Client: The target is the ATP-dependent Clp protease adapter protein ClpS from a Nitrospirota bacterium.

Target sequence: MAAITLPDTSFETVGGFREDLAPLYNVVFHNDDATTMEFVVFILVSLYQHEIDSAVRLMYEVHSTGAAVVATLPLEVAELKKDQTHAAARSKRYPLTCTIEPA

Starting minibinder sequence: DDEEAKRRFYNFLVRLLEPVEEHMRENGRFSRRDRRLADDLRGLLRDMEDNPGDYSVYLEEFMRILRRQ

A model of the two together, with the target as the first chain:
Amino acid sequence: MAAITLPDTSFETVGGFREDLAPLYNVVFHNDDATTMEFVVFILVSLYQHEIDSAVRLMYEVHSTGAAVVATLPLEVAELKKDQTHAAARSKRYPLTCTIEPA
Amino acid sequence: DDEEAKRRFYNFLVRLLEPVEEHMRENGRFSRRDRRLADDLRGLLRDMEDNPGDYSVYLEEFMRILRRQ
């Protein structure tokens, strides 16, 4: 199910060490009517390092439900990915939008 | 090697088609995109069943399907 439904692919660290990890943030993609499905898959593979099958499932989740969490990252990395996503989309004149929220 | 990649891709497409069809039924409304996607995926699955060809051929066709959406 995790490989099919949710993009939360971060591994769990066993034991109490996990309690001291930096806070994580979700990067959330939002559906729109102009960005192609192909472009969303491309971004998920190229910028977020998803395998093709997970990228396609995430893309369809965005389309069918309106939004999907595509990554869970430390704040600074999530902000970078958001900026990179927007820059790539705007270079193609796509309105693809992502936001960041606490995980 | 190539046949195993095709088999895994085929199975992935079958699993993708299930929620697409379910979404269409549950909403009571179908976008033309959802119907076209489902039809195109069914056609791709038929092509993979009926024809020899390597994984890259079918992956390219799949990406063309997504480009149309």
């Amino acid at each position: 199910m995790a490989a099919i439904t949710l993009p939360d692919t971060s591994f769990e660290t066993v034991g109490g060490f996990r309690e001291d990890l930096a806070p994580l943030y979700n990067v959330v993609f939002h559906n729109d009517d102009a960005t192609t499905m192909e472009f969303v898959v491309f971004i998920l593979v190229s910028l977020y390092q998803h395998e093709i099958d997970s990228a396609v499932r995430l893309m369809y989740e965005v389309h069918s439900t309106g939004a999907a969490v595509v990554a869970t990252l430390p704040l600074e990395v999530a902000e970078l990915k958001k900026d990179q996503t927007h820059a790539a989309a705007r270079s193609k004149r796509y309105p693809l939008t992502c936001t960041i929220e606490p995980a | 090697d190539d046949e195993e990649a095709k088999r895994r891709f085929y199975n992935f497409l079958v699993r993708l088609l299930e929620p697409v069809e379910e979404h269409m039924r549950e909403n009571g409304r179908f976008s033309r995109r959802d119907r076209r996607l489902a039809d195109d995926l069914r056609g791709l699955l038929r092509d993979m069943e009926d024809n020899p060809g390597d994984y890259s051929v079918y992956l390219e066709e799949f990406m063309r399907i997504l480009r149309r959406q």

Consultant: All structures and outcomes here are computed predictions, untested by experiment.

Client: Should changing the binder's Phe12 to Thr make it bind worse than the starting design?

Consultant: No, it is predicted to bind far better, and becomes the working design. The starting binder has no reliable placement on ClpS. Now Thr12, in its first helix, hydrogen-bonds to target Asp53 and rests against that residue and Val56. A small polar side chain may suit this spot better than a bulky ring.

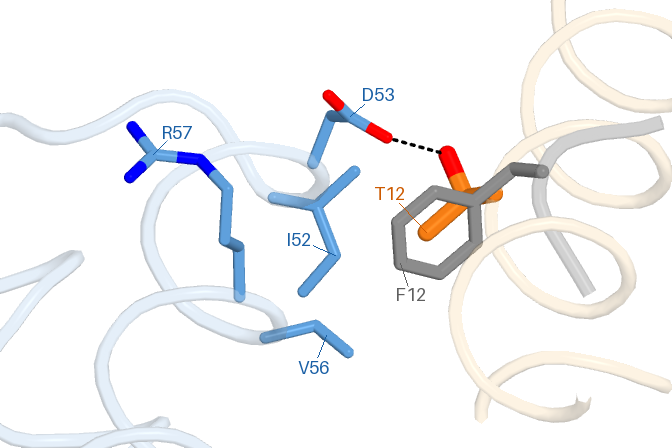
Phe12 to Thr, with the old side chain in gray, the new one in orange, and target Ile52, Asp53, Val56 and Arg57 in blue. Only one of the repeated predictions is pictured each time, with dashes for its possible hydrogen bonds; the text goes by what most predictions agree on, which may be fewer bonds.

Client: Is binding enhanced by Asp34 to Leu together with Leu37 to Phe, in the binder's second helix?

Consultant: No, predicted binding is greatly diminished, so both are dropped. Asp34 hydrogen-bonds to target Tyr60 and His63, while Leu37 lies against target Met37 and Tyr60. The variant has no dependable fit. Leucine's side chain cannot make those bonds, and phenylalanine may crowd its neighbors, but this step cannot separate the effects.

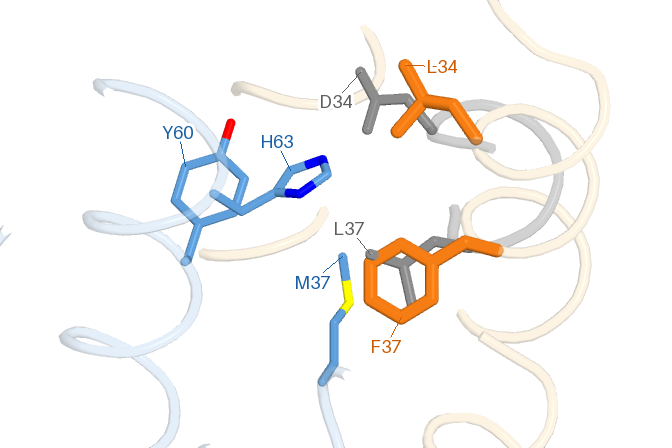
Asp34 to Leu and Leu37 to Phe, beside target Met37, Tyr60 and His63.

Client: True or false: Phe9 to Leu, in the binder's first helix, would favor binding.

Consultant: False; it is expected to disfavor binding strongly, so Phe9 stays. The ring only grazes target Ile52, so its contacts don't explain why the binder's placement becomes uncertain. It might support the binder's own fold.

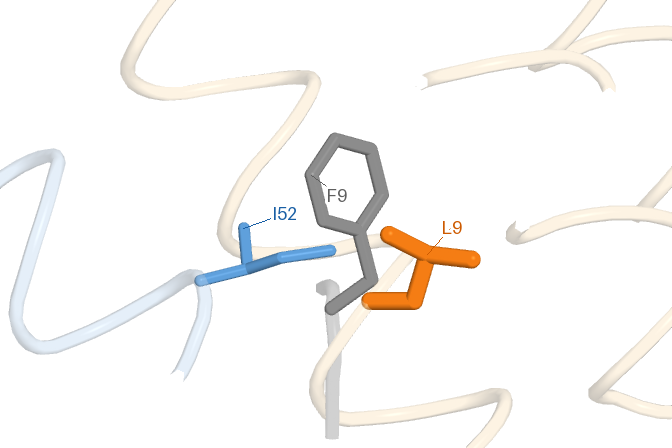
Phe9 to Leu, near target Ile52.

Client: Should Arg32 to Glu, in the binder's second helix, bind worse than the working design?

Consultant: No, the prediction is about the same. Neither side chain keeps a lasting contact with ClpS, which may be why reversing the charge matters little here. The working design retains Arg32.

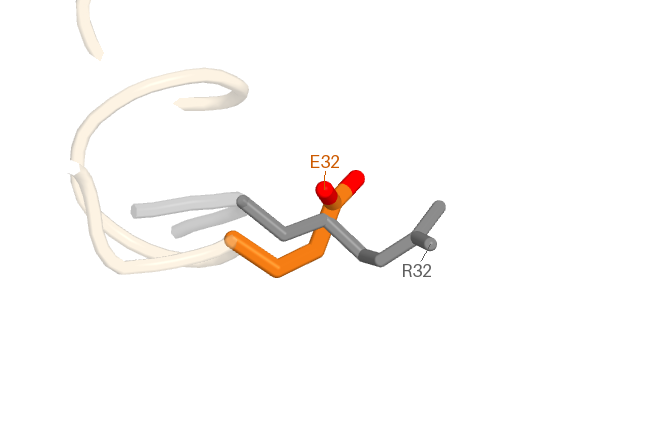
Arg32 to Glu, with no target residue close enough to draw.

Client: Does the binder gain from Thr12 to Ser plus Leu66 to His?

Consultant: No, modelled binding falls sharply, and neither is kept. Leu66, in the third helix, nestles among target Met37, Glu38, Val41 and Met59, and its backbone hydrogen-bonds to that of Glu38. The variant finds no convincing position. Histidine probably suits this largely oily patch poorly, though serine also lacks the methyl group that may help Thr12 meet target Val56.

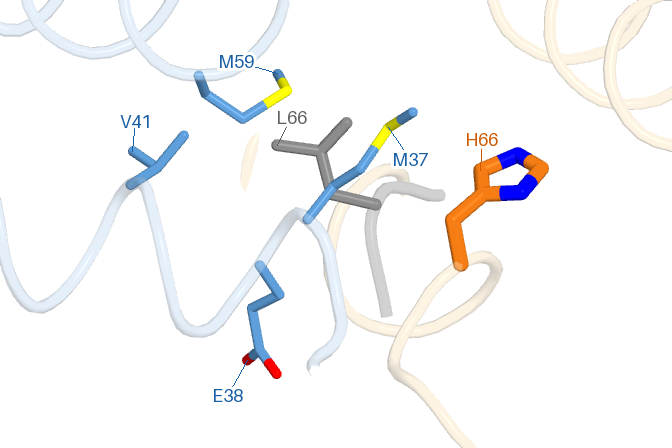
Leu66 to His, laid onto the earlier design's pose among target Met37, Glu38, Val41 and Met59.

Client: True or false: the binder's Leu37 to Thr, alone, would favor binding.

Consultant: False; predicted binding is far worse, and Leu37 remains. Leucine reaches target Met37 and Tyr60, whereas with threonine no clear complex emerges. The shorter, more polar side chain presumably cannot cover that hydrophobic surface.

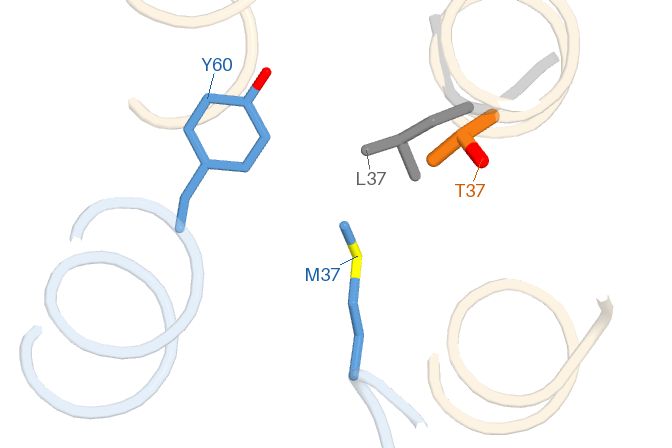
Leu37 to Thr, overlaid on the earlier pose with target Met37 and Tyr60.

Client: Should we expect weaker binding from Pro19 to Met, in the binder's first helix?

Consultant: No, it is predicted to bind better, and Met19 joins the working design. Proline touches target Tyr60; methionine keeps that contact and also reaches target Arg57, although binder His23 loses its hydrogen bond to Tyr60. The longer reach may outweigh that loss, and replacing proline could also steady the helix.

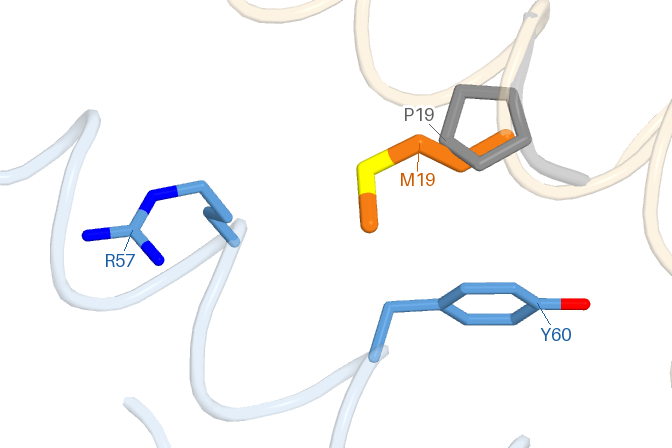
Pro19 to Met, beside target Arg57 and Tyr60.

Client: With Met19 in the binder, is binding enhanced by Arg32 to Glu?

Consultant: No, this time computed binding is diminished, so Arg32 stays. Again neither residue holds a steady contact with the target, leaving the drop unexplained. A substitution that looks neutral in one design need not be neutral in the next.

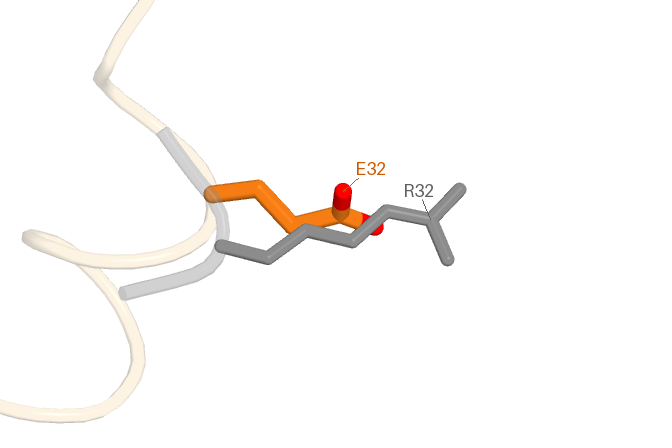
Arg32 to Glu, without any target residue near enough to show.

Client: True or false: Met63 to Leu, in the binder's third helix, would favor binding.

Consultant: False; it is predicted to disfavor binding, and Met63 is retained. Methionine lies against target Glu38 and Val41, but leucine keeps only Glu38, perhaps because its branched chain has less reach. Binder Arg15 also ends up near target Arg57, and those positive charges may repel.

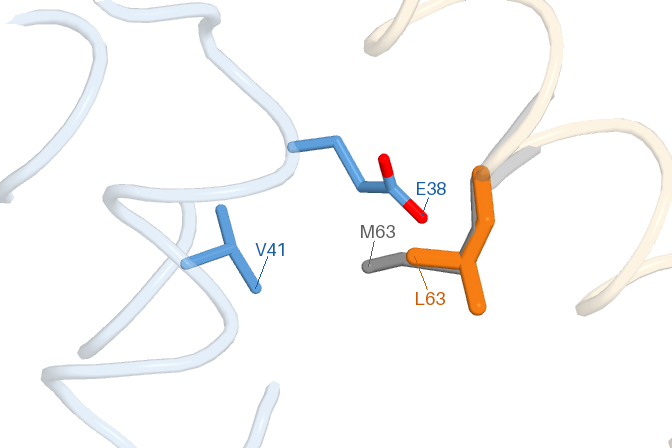
Met63 to Leu, with target Glu38 and Val41.

Client: Would Arg67 to Trp, further along that helix, bind worse than the working design?

Consultant: Yes, far worse in the prediction, so it is set aside. Arg67 leans on target Glu38 and forms a salt bridge with it. With tryptophan the binder has no trustworthy placement, plausibly because a neutral ring cannot replace that charge pairing.

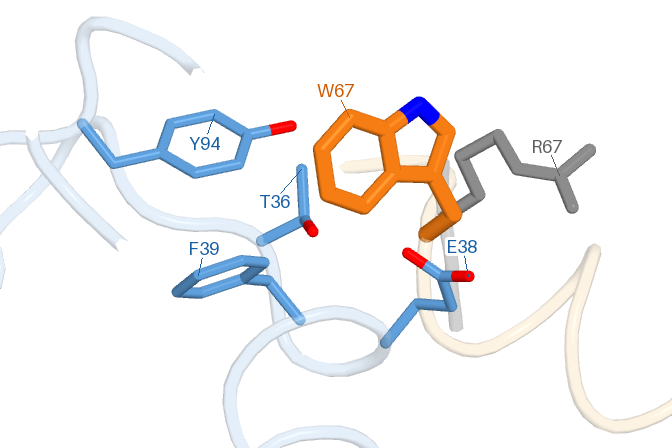
Arg67 to Trp, superimposed on the earlier pose near target Thr36, Glu38, Phe39 and Tyr94.

Client: Is binding enhanced by Val20 to Ala with Leu37 to Ala in the binder?

Consultant: No, it is expected to be much diminished, and neither carries forward. Val20, in the first helix, and Leu37 both touch target Tyr60, with Leu37 also meeting target Met37. The variant lacks a well-defined interface. Alanines probably leave the tyrosine poorly covered, though the share of each substitution is unknown.

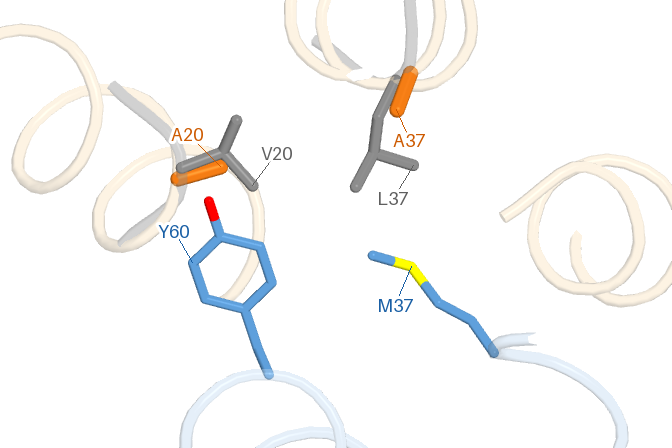
Val20 to Ala and Leu37 to Ala, placed on the earlier pose beside target Met37 and Tyr60.

Client: True or false: the binder's Met63 to Phe plus Leu66 to Arg would favor binding.

Consultant: False; the pair strongly disfavors modelled binding and is discarded. Met63 and Leu66 together cover target Met37, Glu38, Val41 and Met59, and no reliable arrangement survives their replacement. Burying arginine's charge among oily residues could be costly, as could fitting a rigid ring where flexible methionine sits.

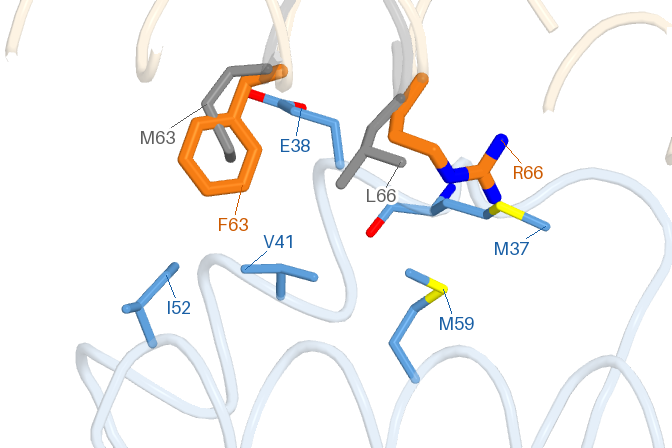
Met63 to Phe and Leu66 to Arg, laid onto the earlier pose with target Met37, Glu38, Val41, Ile52 and Met59.

Client: Should the binder do worse with Val20 to Tyr?

Consultant: Yes, its predicted binding is far worse, so Val20 stays. Valine sits against target Tyr60, while the variant cannot be placed with confidence. The space beside that ring may take a compact hydrophobic group but not a large aromatic one.

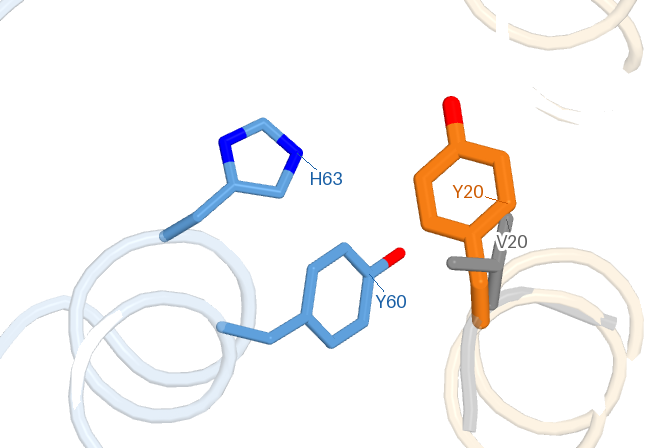
Val20 to Tyr, overlaid on the earlier pose near target Tyr60 and His63.

Client: Do Asp34 to Thr and Arg67 to Glu together improve the binder?

Consultant: No, computed binding drops steeply, and both are left out. The bound arrangement becomes uncertain. Threonine may not reproduce Asp34's hydrogen bonds to target Tyr60 and His63, and glutamate would face target Glu38 with a like charge in place of a salt bridge. Either could be enough.

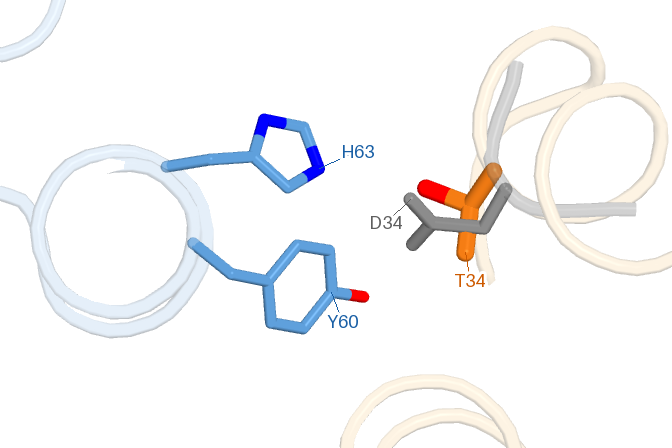
Asp34 to Thr, set on the earlier pose beside target Tyr60 and His63.

Client: True or false: Phe62 to Tyr, in the binder's third helix, would favor binding.

Consultant: False; it is predicted to disfavor binding heavily, and Phe62 remains. Phenylalanine presses against target Val56, and adding just a hydroxyl leaves no credible complex. That polar group may land in a tight, greasy space without a hydrogen-bond partner.

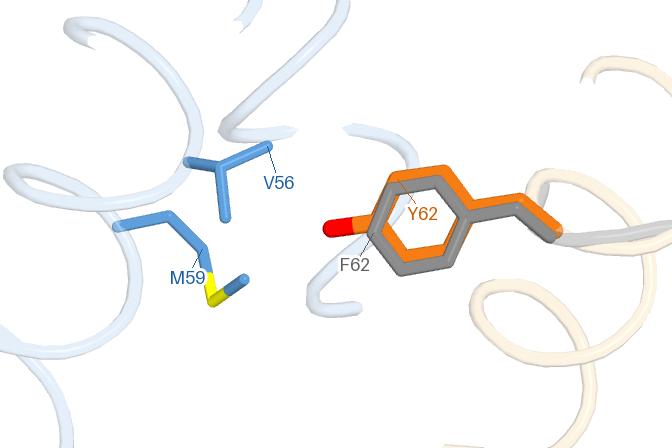
Phe62 to Tyr, superimposed on the earlier pose with target Val56 and Met59.

Client: Should a binder with Arg33 to Asn and Phe62 to Trp fall behind the working design?

Consultant: Yes, far behind in expected binding, so neither is adopted. Arg33, in the second helix, only brushes target Asp33 and His63, while Phe62 meets target Val56. The variant has no settled position. Given the tyrosine result, a larger ring at binder position 62 is a reasonable suspect, but this step does not isolate it.

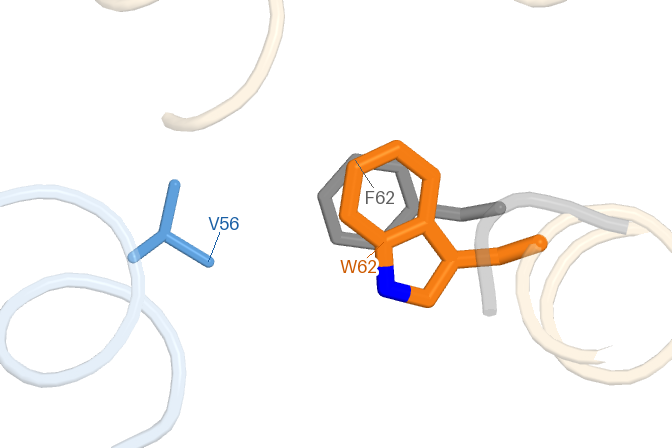
Phe62 to Trp, laid onto the earlier pose next to target Val56.

Client: Is binding enhanced by Arg15 to Ser with Glu60 to Ala, in the binder's first and third helices?

Consultant: Yes, predicted binding is enhanced, and both enter the working design. Arg15 gives up a salt bridge with target Asp53, and Ser15 makes no lasting contact; nor does binder position 60, before or after. Meanwhile binder Arg33 settles against target His63. That may help, but the contacts don't fully explain the gain, and neither substitution can be credited alone.

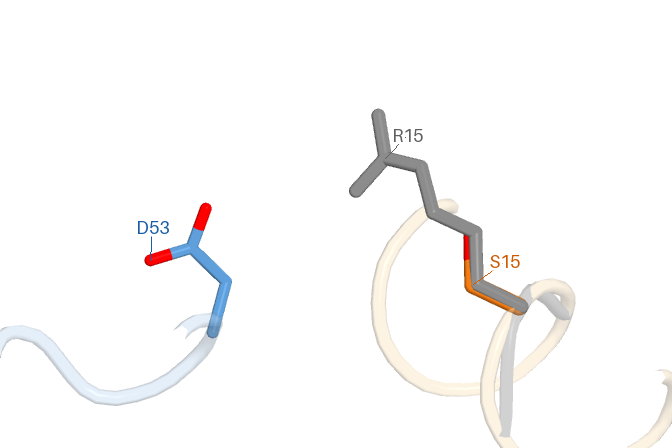
Arg15 to Ser, near target Asp53.

Client: True or false: Arg33 to Asn plus Leu37 to Trp in the binder would favor binding.

Consultant: False; modelled binding is far poorer, and the working design stands. Arg33 now rests on target His63, and Leu37 on target Met37 and Tyr60, whereas the variant has no dependable fit. Asparagine may be too short for its site, or tryptophan too bulky for leucine's.

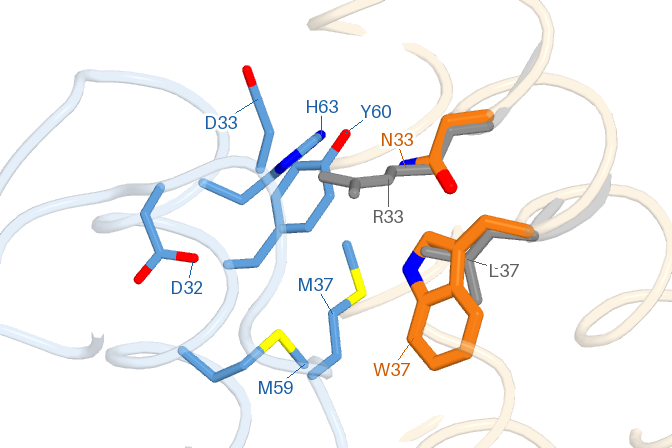
Arg33 to Asn and Leu37 to Trp, overlaid on the earlier pose among target Asp32, Asp33, Met37, Met59, Tyr60 and His63.

Client: Should the binder's Phe62 to Arg weaken binding?

Consultant: Yes, it is predicted to bind far worse, so Phe62 is kept. The ring's contact with target Val56 gives way to an uncertain placement. A charged, flexible chain seems a poor match for a snug nonpolar site, which fits the tyrosine and tryptophan variants too.

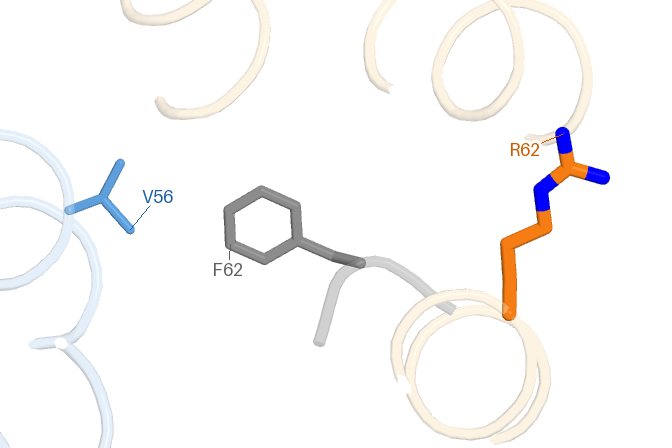
Phe62 to Arg, placed on the earlier pose beside target Val56.

Client: Which design comes out best overall?

Consultant: The one carrying Phe12 to Thr, Arg15 to Ser, Pro19 to Met and Glu60 to Ala. It is predicted to bind far better than the start, with a confidently modelled interface.

Final sequence: DDEEAKRRFYNTLVSLLEMVEEHMRENGRFSRRDRRLADDLRGLLRDMEDNPGDYSVYLAEFMRILRRQ

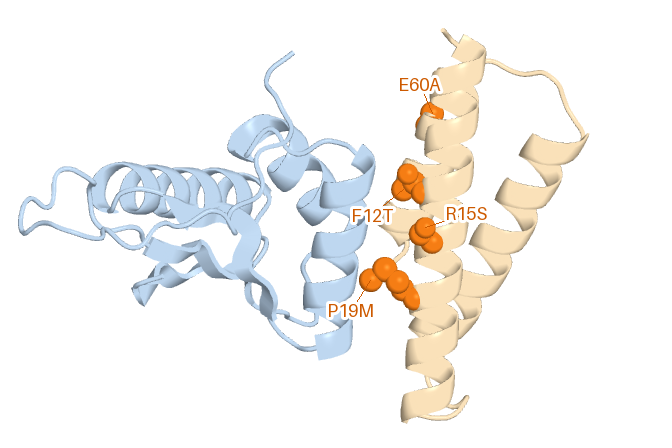
The whole final complex, with the target in pale blue, the binder in pale orange, and side chains that differ from the start as orange spheres.

Client: What does this target want from a binder?

Consultant: The predictions favor closely fitted hydrophobic side chains, supported by well-placed polar ones. Target Tyr60 is surrounded by binder Leu16, Met19, Val20, His23 and Leu37, with methionine preferred over proline at 19. Binder Asp34 hydrogen-bonds to target Tyr60 and His63, though its importance is never isolated. Near target Asp53 and Val56, the binder does best with a small threonine at 12, and with plain phenylalanine at 62 against the valine. Around target Met37, Glu38, Val41 and Met59, the favored binder residues are flexible Met63, aliphatic Leu66 and positive Arg67, which pairs with Glu38.

On the binder, the predictions argue against large rings at 12, 20 and 67, against shrinking Leu37, and against polar or charged replacements for Phe62. Paired substitutions also caution, less conclusively, against enlarging Leu37 or making position 66 polar. They favor keeping Phe9 and Arg32 too, since little contact with the target does not make a position free to change.